Researcher: The target is a cysteine peptidase family C39 domain-containing protein from Prevotellaceae. The site mixes greasy side chains, acidic groups and strand backbone, so how does a minibinder cover the nonpolar parts while satisfying the polar ones?

The target sequence is MKQIFQHDSMECGAACLAMICSHFNKPMPLKEIVKACNATREGVSMLGLKQVATEIGFEVIIAQGKIEDLDNEDLPCILYWNQNHFVVLYKIDVKKQQYYLADPAKGKCKYGKEYIQEHWINIDDKGYQSHIHCLVATVQLPAMH

The 63-residue starting binder is QYYHIILIYPKGGIVKEEELSPEKREKVKRFREEHPEYEITEIAIRNGSLSVIVDKNNRFIRL

The predicted pose of the binder on its target:
Amino acid sequence: MKQIFQHDSMECGAACLAMICSHFNKPMPLKEIVKACNATREGVSMLGLKQVATEIGFEVIIAQGKIEDLDNEDLPCILYWNQNHFVVLYKIDVKKQQYYLADPAKGKCKYGKEYIQEHWINIDDKGYQSHIHCLVATVQLPAMH
Amino acid sequence: QYYHIILIYPKGGIVKEEELSPEKREKVKRFREEHPEYEITEIAIRNGSLSVIVDKNNRFIRL
């Protein structure tokens, strides 16, 4: 995966998309993706990222899953990280349970399963986050003017 | 236990059930029989792998 760094904390999602574009042989300058994201200037949400990726020509699903359900055939994907950050998961060593991330802020990182579970935004079995996170992302889009 | 994923597919990665091979269609049929409580909302293929999204909490399940 070609590493692309964010210029500031508001460009993390755009940098993730830039890395995804490069992976699929559709390289696009980060600045062009940032321009597309500027319609959601109050912060890049999961739904805003879906909208921009769709405009670029991808098909996008915002979903929930267990870490065990992901394998290399599902990659690359974007993880919602530490609440207001996004990272690209581009490789899994299933035998060693090692997860390879391209972080727009920190660069390429390799982590064990426990570290991923601590920082990847989880949904408690108490059920209070999954629906709320998706609904909040939807509300972030200006449906009105 | 469950985590947010943004799944990004090249065009044609999200498919309709009728577009599936007979083998993959059988996997979807079996999943429905085993999980009558779920309703499939999306079907996706990447790298030959078949996945579904179900209506409750948009859960990703690889078949």
């Amino acid at each position: 995966m070609k590493q692309i760094f964010q210029h500031d904390s508001m460009e993390c999602g755009a940098a993730c998309l830039a890395m995804i574009c490069s992976h699929f042989n559709k390289p696009m300058p980060l600045k062009e993706i940032v321009k597309a994201c500027n319609a959601t200037r109050e912060g890049v949400s999961m739904l805003g990222l879906k909208q921009v990726a769709t405009e670029i020509g991808f098909e996008v699903i915002i979903a929930q899953g267990k870490i065990e359900d992901l394998d290399n055939e599902d990659l690359p994907c974007i993880l919602y990280w530490n609440q207001n950050h996004f990272v690209v998961l581009y490789k899994i060593d299933v035998k060693k349970q090692q997860y390879y991330l391209a972080d727009p802020a920190k660069g390429k990182c390799k982590y064990g399963k426990e570290y991923i579970q601590e920082h990847w935004i989880n949904i408690d079995d108490k059920g209070y986050q999954s629906h709320i996170h998706c609904l909040v992302a939807t509300v972030q889009l200006p449906a009105m003017h | 236990q469950y985590y947010h994923i943004i799944l990004i597919y090249p065009k044609g990665g999200i498919v309709k059930e009728e577009e599936l091979s007979p083998e993959k269609r059988e996997k979807v049929k079996r999943f429905r029989e085993e999980h009558p409580e779920y309703e499939i909302t999306e079907i996706a293929i990447r790298n030959g792998s078949l996945s579904v999204i179900v209506d409750k909490n948009n859960r990703f399940i690889r078949l």

Modeller: It begins by pairing its first strand with the target's backbone, with other strands and loops reaching the acidic residues. Every structure and binding outcome here is computed, not measured.

Researcher: Take Y2R with Y3E. Binder Tyr2 touches target Gly65, Lys66 and Ile123, while Tyr3 meets Trp120 and its neighbours. How would you categorise the pair?

Modeller: Affinity-reducing, by prediction, with no reliable pose. Replacing rings with charges probably sacrifices nonpolar contact, though either edit could be responsible.

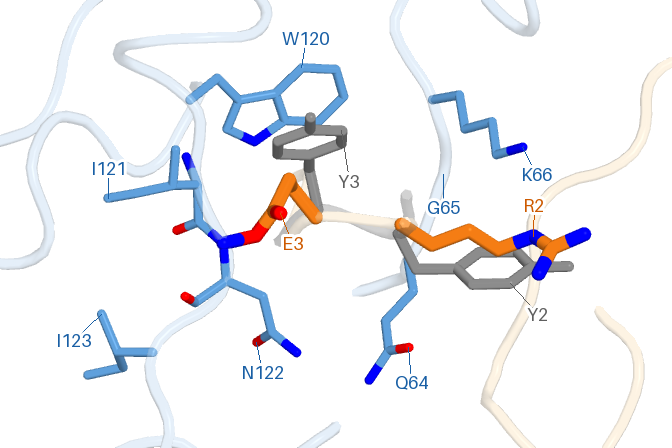
Y2R and Y3E near target Lys66, Trp120 and Ile123, with old side chains gray, new ones orange and target residues blue. Throughout, dashed lines are the polar contacts of just the one model drawn; some don't hold up in repeat predictions, and the text doesn't count them.

Researcher: Next come Q1S and N47R. Binder Gln1 grazes target Asn122, and Asn47 hydrogen-bonds to Glu73's backbone. Should I worry?

Modeller: No, predicted binding is about level, so the start remains the working design. Ser1 bonds to target Asp124, and Arg47 to the Asn72 and Leu75 backbones. Binder Arg46 loses bonds to Asp74 and Pro76, perhaps cancelling any gain.

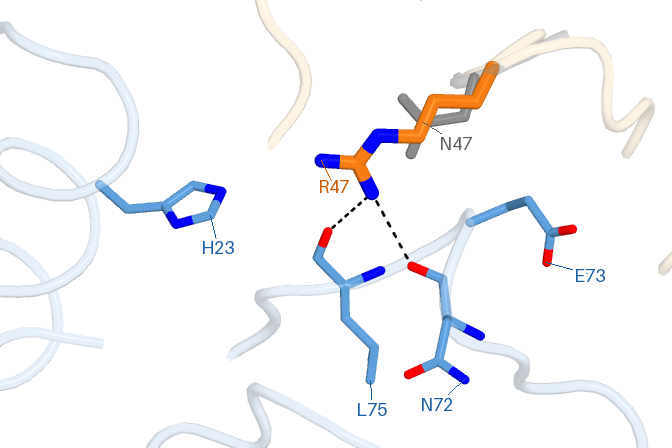
N47R beside target Asn72, Glu73 and Leu75.

Researcher: Y9L with N47A alters binder Tyr9, which lies on target Glu59 and Ile61, and Asn47, beside Glu73. Stronger, weaker or no change?

Modeller: Weaker, as modelled, with no dependable placement. Losing the ring's surface or the amide's hydrogen bonding might explain it.

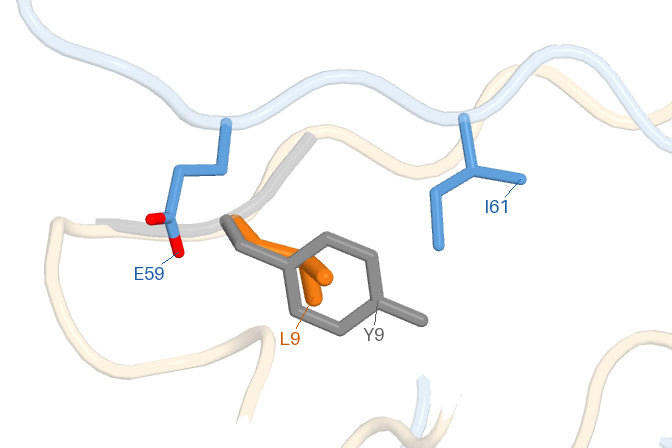
Y9L beside target Glu59 and Ile61.

Researcher: Binder Ile14 also rests against Glu59 and Ile61. Characterise I14R.

Modeller: Impaired binding is predicted, and the pose is uncertain. Despite the nearby acid, this spot probably suits a compact hydrophobe that covers Ile61.

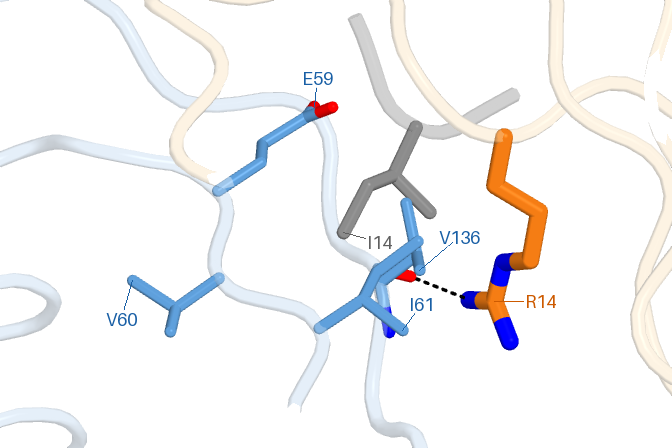
I14R near target Glu59 and Ile61.

Researcher: Binder Asn58 and Phe60 pair with target Gln64's backbone, and Phe60 touches Asp74. Is N58D with F60I better, worse or the same?

Modeller: Worse, the prediction says, with no trustworthy pose. Added negative charge may suit this acidic area poorly, or the ring may be missed.

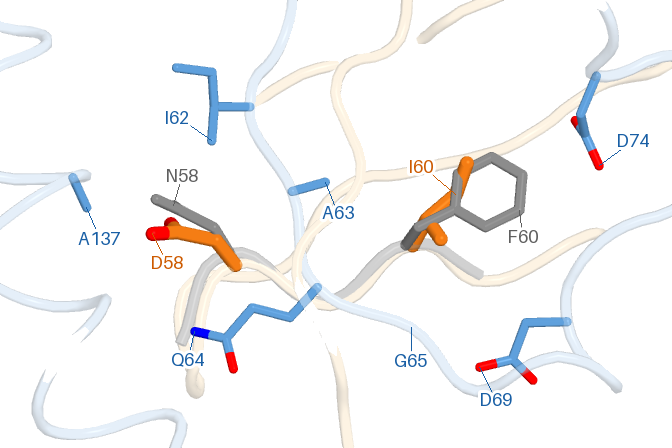
N58D and F60I around target Gln64, Asp69 and Asp74.

Researcher: Categorise Y2A with G13H. Binder Tyr2 leans on target Lys66 and Ile123, and Gly13's backbone bonds to Glu59.

Modeller: Predicted to reduce affinity, leaving the placement unresolved. Alanine removes surface, while histidine could strain a loop that relies on glycine's flexibility.

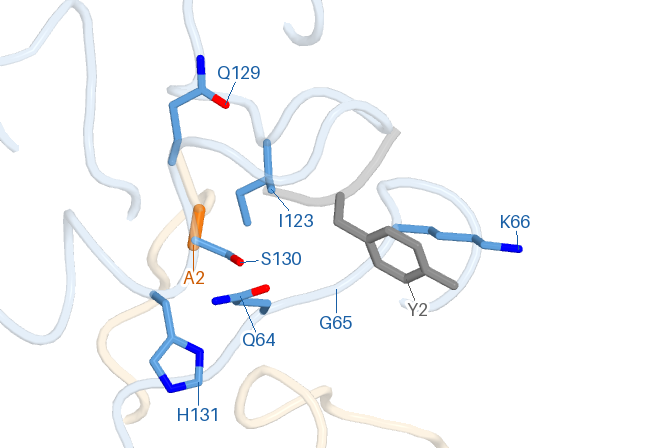
Y2A laid onto the earlier design's pose, near target Lys66 and Ile123.

Researcher: F60N alone replaces the binder ring beside target Asp74. Could that damage binding?

Modeller: Yes, binding is predicted to worsen, with no convincing pose. A small amide probably cannot fill the ring's space.

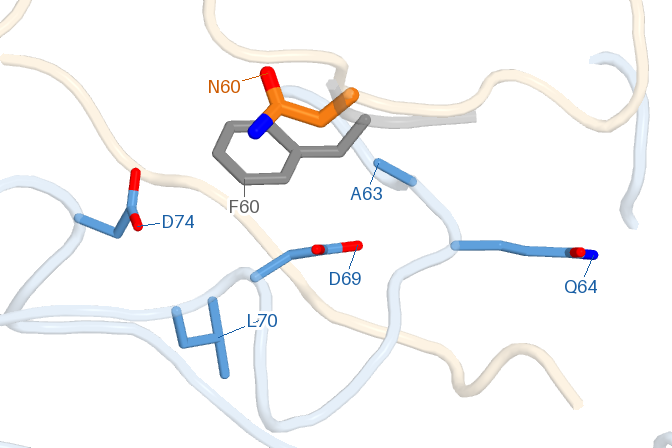
F60N near target Gln64, Leu70 and Asp74.

Researcher: Where do you sort I8T with N57I? Binder Ile8 nestles among target Ile20, Phe58 and Ile78, and Asn57's backbone bonds to Gln64.

Modeller: Among the weaker binders, by computation, and the pose is doubtful. A hydroxyl in that greasy pocket is a plausible cost, but N57I may contribute.

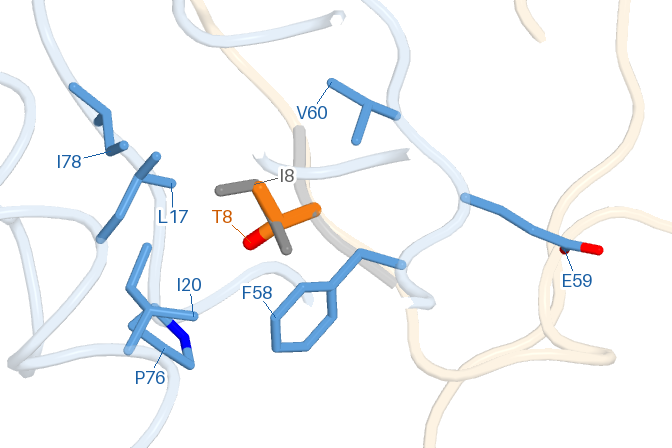
I8T among target Ile20, Phe58 and Ile78.

Researcher: Characterise I5L with P10K. Binder Ile5 contacts target Gly65, Leu70, Cys77 and Trp120, and Pro10 touches Phe24.

Modeller: Improved binding is predicted, making this the working design. Leu5 keeps those neighbours except Gly65, Lys10 still meets Phe24, and binder Tyr2 gains Gln64. Such small shifts don't reveal which edit helps.

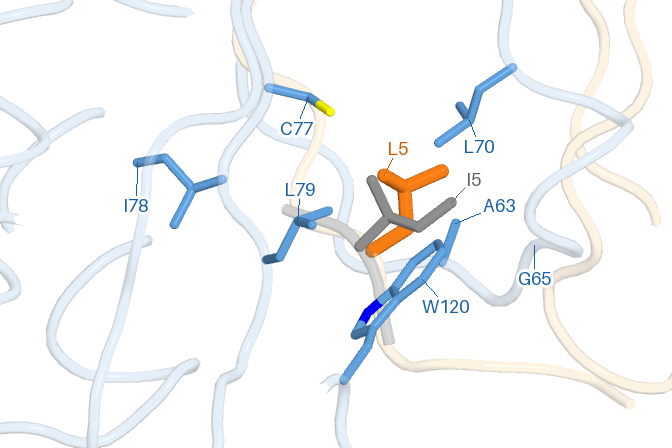
I5L among target Leu70, Cys77 and Trp120.

Researcher: K10P restores the binder's proline by target Phe24, and F60R replaces the ring by Asp74. How does that compare with the working design?

Modeller: Worse, as modelled. Pro10 keeps Phe24 and Arg60 forms a salt bridge with Asp74, but the first strand loses contacts with Cys77 and Phe86. Either edit could matter, and a new salt bridge guarantees nothing.

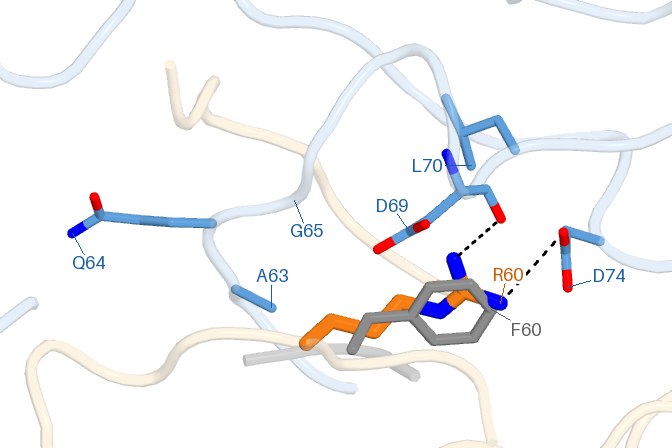
F60R near target Asp69 and Asp74.

Researcher: Categorise Y3I with I6N. Binder Tyr3 lies against target Gln117 and Trp120, and Ile6 against Met46, Ile78 and Phe86.

Modeller: Strongly affinity-reducing in the prediction, without a settled pose. Burying an amide among hydrophobes is probably costly, and losing Tyr3's ring may add to that.

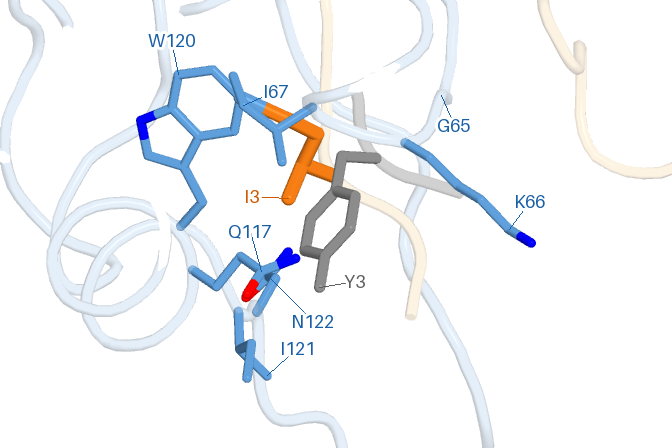
Y3I near target Gln117 and Trp120.

Researcher: F60L puts a different hydrophobe where the binder's ring meets target Asp74. Any cause for concern?

Modeller: Yes, predicted binding declines. Leu60 keeps the Gln64 backbone bond but loses Asp74, and binder Leu5 loses Leu70. Alongside F60N, this suggests the ring's size and shape matter.

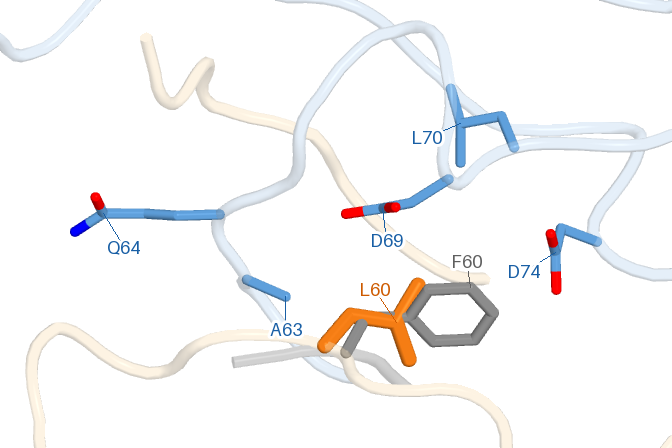
F60L near target Leu70 and Asp74.

Researcher: Binder Asn58 bonds to the backbones of target Ile62 and Gln64. Which bin does N58V belong in?

Modeller: Weaker binder, by prediction. Val58 keeps the Gln64 pairing and touches Ala63, but its side chain cannot hydrogen-bond to Ile62, which is the likely cost.

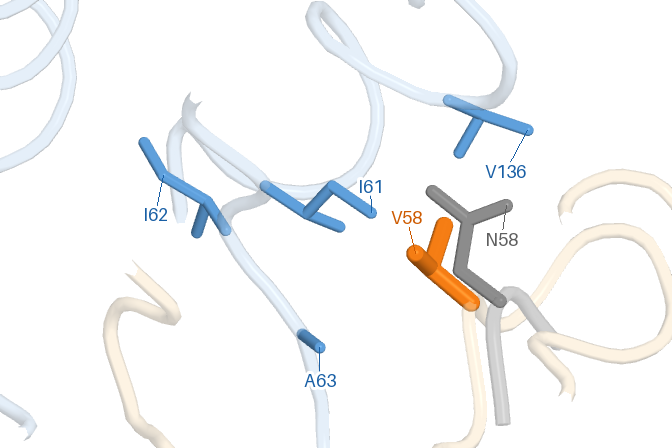
N58V near target Ile62 and Ala63.

Researcher: Characterise I6M with G12A. Binder Ile6 sits against target Met46 and Ile78, and Gly12's backbone bonds to Glu59.

Modeller: Severely impaired binding is predicted, with no credible placement. Methionine may brace the strand less well than branched isoleucine, or alanine may distort the loop.

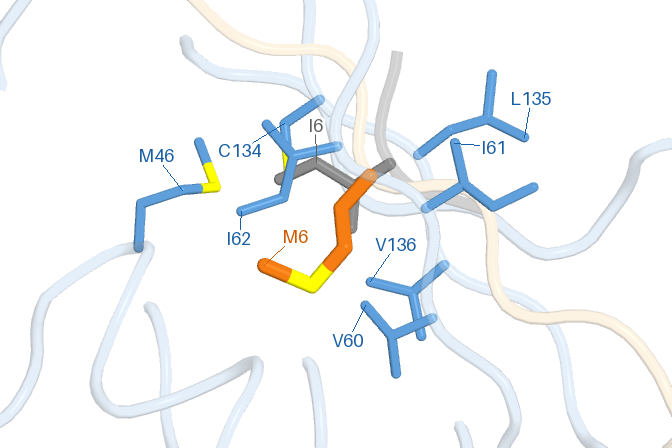
I6M near target Met46 and Ile62.

Researcher: Binder Lys10 touches target Phe24, while Arg62 forms a salt bridge with Asp74 and bonds to Asp69's backbone. How does K10Y with R62H compare?

Modeller: Far worse, as computed, and the pose is unreliable. Histidine is shorter and mostly neutral, so it probably forfeits the bridge, though tyrosine's bulk could also interfere.

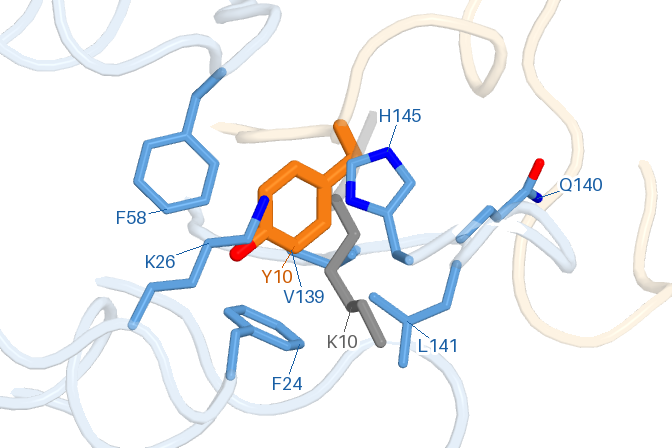
K10Y near target Phe24 and Phe58.

Researcher: Binder Leu7 pairs with target Ile61's backbone and touches its side chain. Categorise L7R.

Modeller: Sharply affinity-reducing, by prediction, with no clear pose. A long, charged side chain probably fits poorly in this nonpolar stretch.

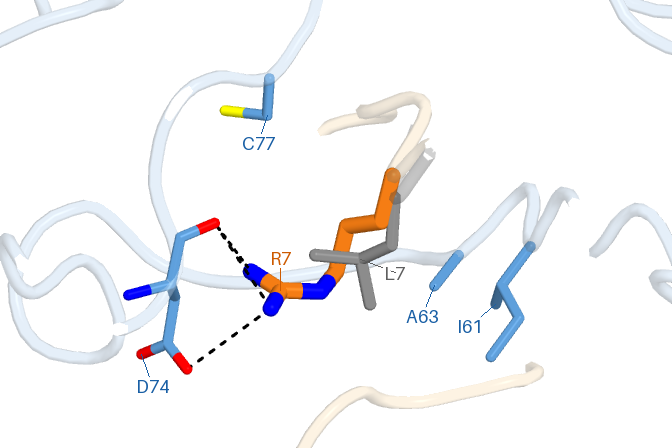
L7R near target Ile61 and Ala63.

Researcher: Y2W comes with H4Y. Binder Tyr2 lies along target Gln64 to Lys66, and His4 meets Met46, Tyr80, Ile121 and Ile123. Should I worry?

Modeller: No, predicted binding improves greatly, and this becomes the working design. Trp2 adds contact with Ile123. Tyr4 adds Gln64, Asn122, Ile132 and a backbone bond with Tyr80. Larger rings probably fill the site better, though their contributions can't be separated.

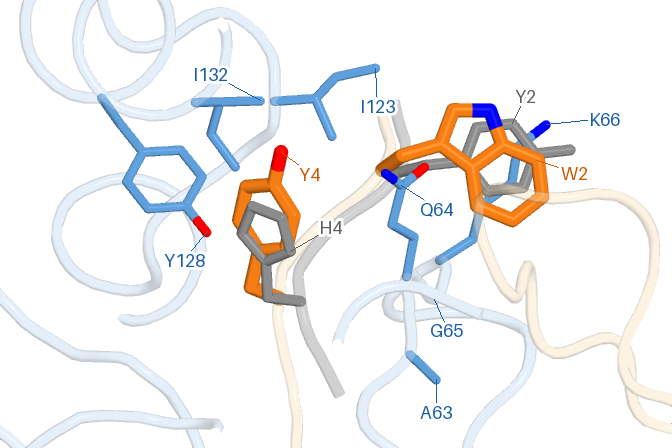
Y2W and H4Y near target Gln64, Ile123 and Ile132.

Researcher: Binder Arg46 touches target Glu73 and bonds to the backbone from Asp74 to Pro76. Is R46K stronger, weaker or unchanged?

Modeller: Stronger, as modelled, so it joins the working design. Lys46 keeps the Asp74 and Pro76 bonds but gives up Glu73 and Leu75, while binder Leu7 and Tyr9 regain Ile61. The slimmer cation may let the strand settle better.

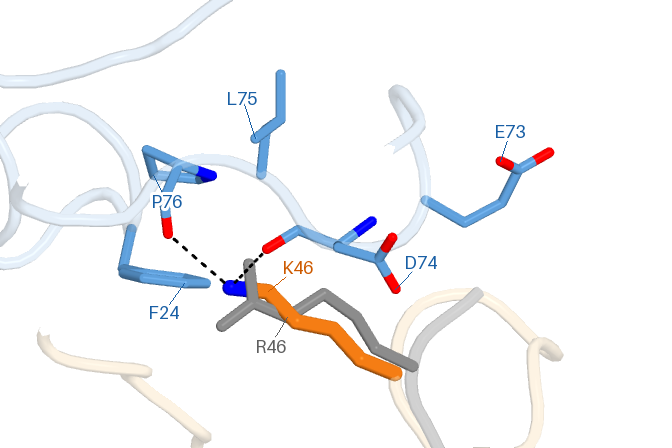
R46K beside target Asp74, Leu75 and Pro76.

Researcher: Characterise Y4D with K46R. Binder Tyr4 fills the space among target Tyr80, Ile121, Ile123 and Ile132, and Lys46 bonds to Asp74 and Pro76.

Modeller: Heavily impaired binding is predicted. Arg46 keeps those bonds. Asp4 retains its backbone pairing but loses most nonpolar contacts, and binder Trp2 loses its bond with Ile123. A small acid replacing the ring is probably the main cost, although the earlier comparison also disfavours Arg46.

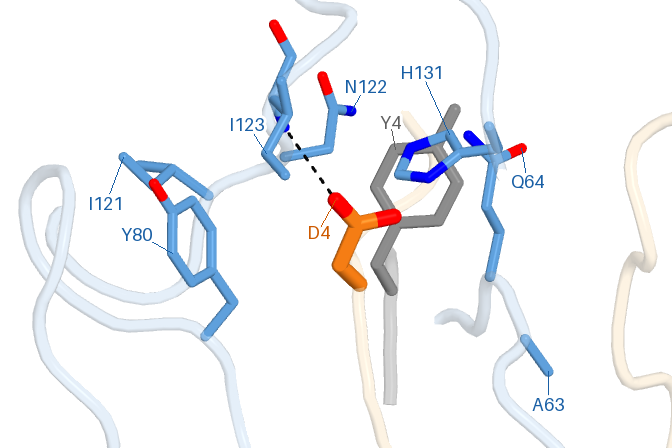
Y4D near target Tyr80, Ile121 and Ile123.

Researcher: Which design comes out best overall?

Modeller: The one carrying Y2W, H4Y, I5L, P10K and R46K. It is predicted to bind far better than the start, with a confidently modelled interface.

Its sequence is QWYYLILIYKKGGIVKEEELSPEKREKVKRFREEHPEYEITEIAIKNGSLSVIVDKNNRFIRL

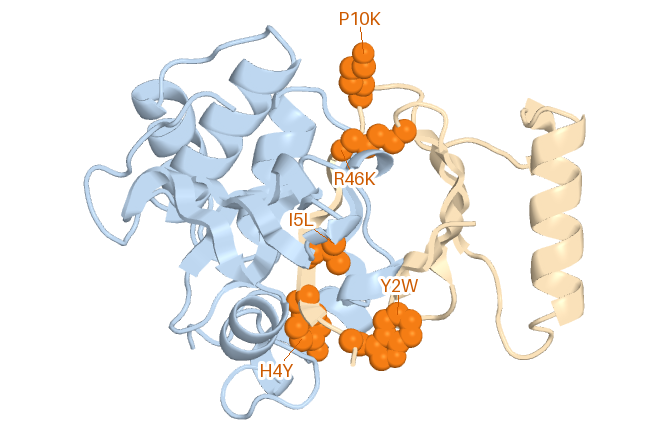
The final complex, with the target pale blue, the binder pale orange and side chains that differ from the start as orange spheres.

Researcher: So what does this target want?

Modeller: The predictions favor a binder strand paired along target Glu59 to Gly65, with aromatics at binder positions 2 to 4 and branched hydrophobes at 5 to 8. Beyond those, they favor Tyr9 and Ile14 over target Ile61, Lys10 by Phe24, and glycines at 12 and 13. Many of these preferences rest on paired edits, so they are tentative.

Single edits give firmer support for the binder's Asn58 amide, Phe60 ring and Lys46, and Arg62 supplies a salt bridge to target Asp74. The predictions argue against arginine at 7 or 14, smaller side chains at 60 and, less certainly, polar replacements at 6 or 8 and an acid at 4.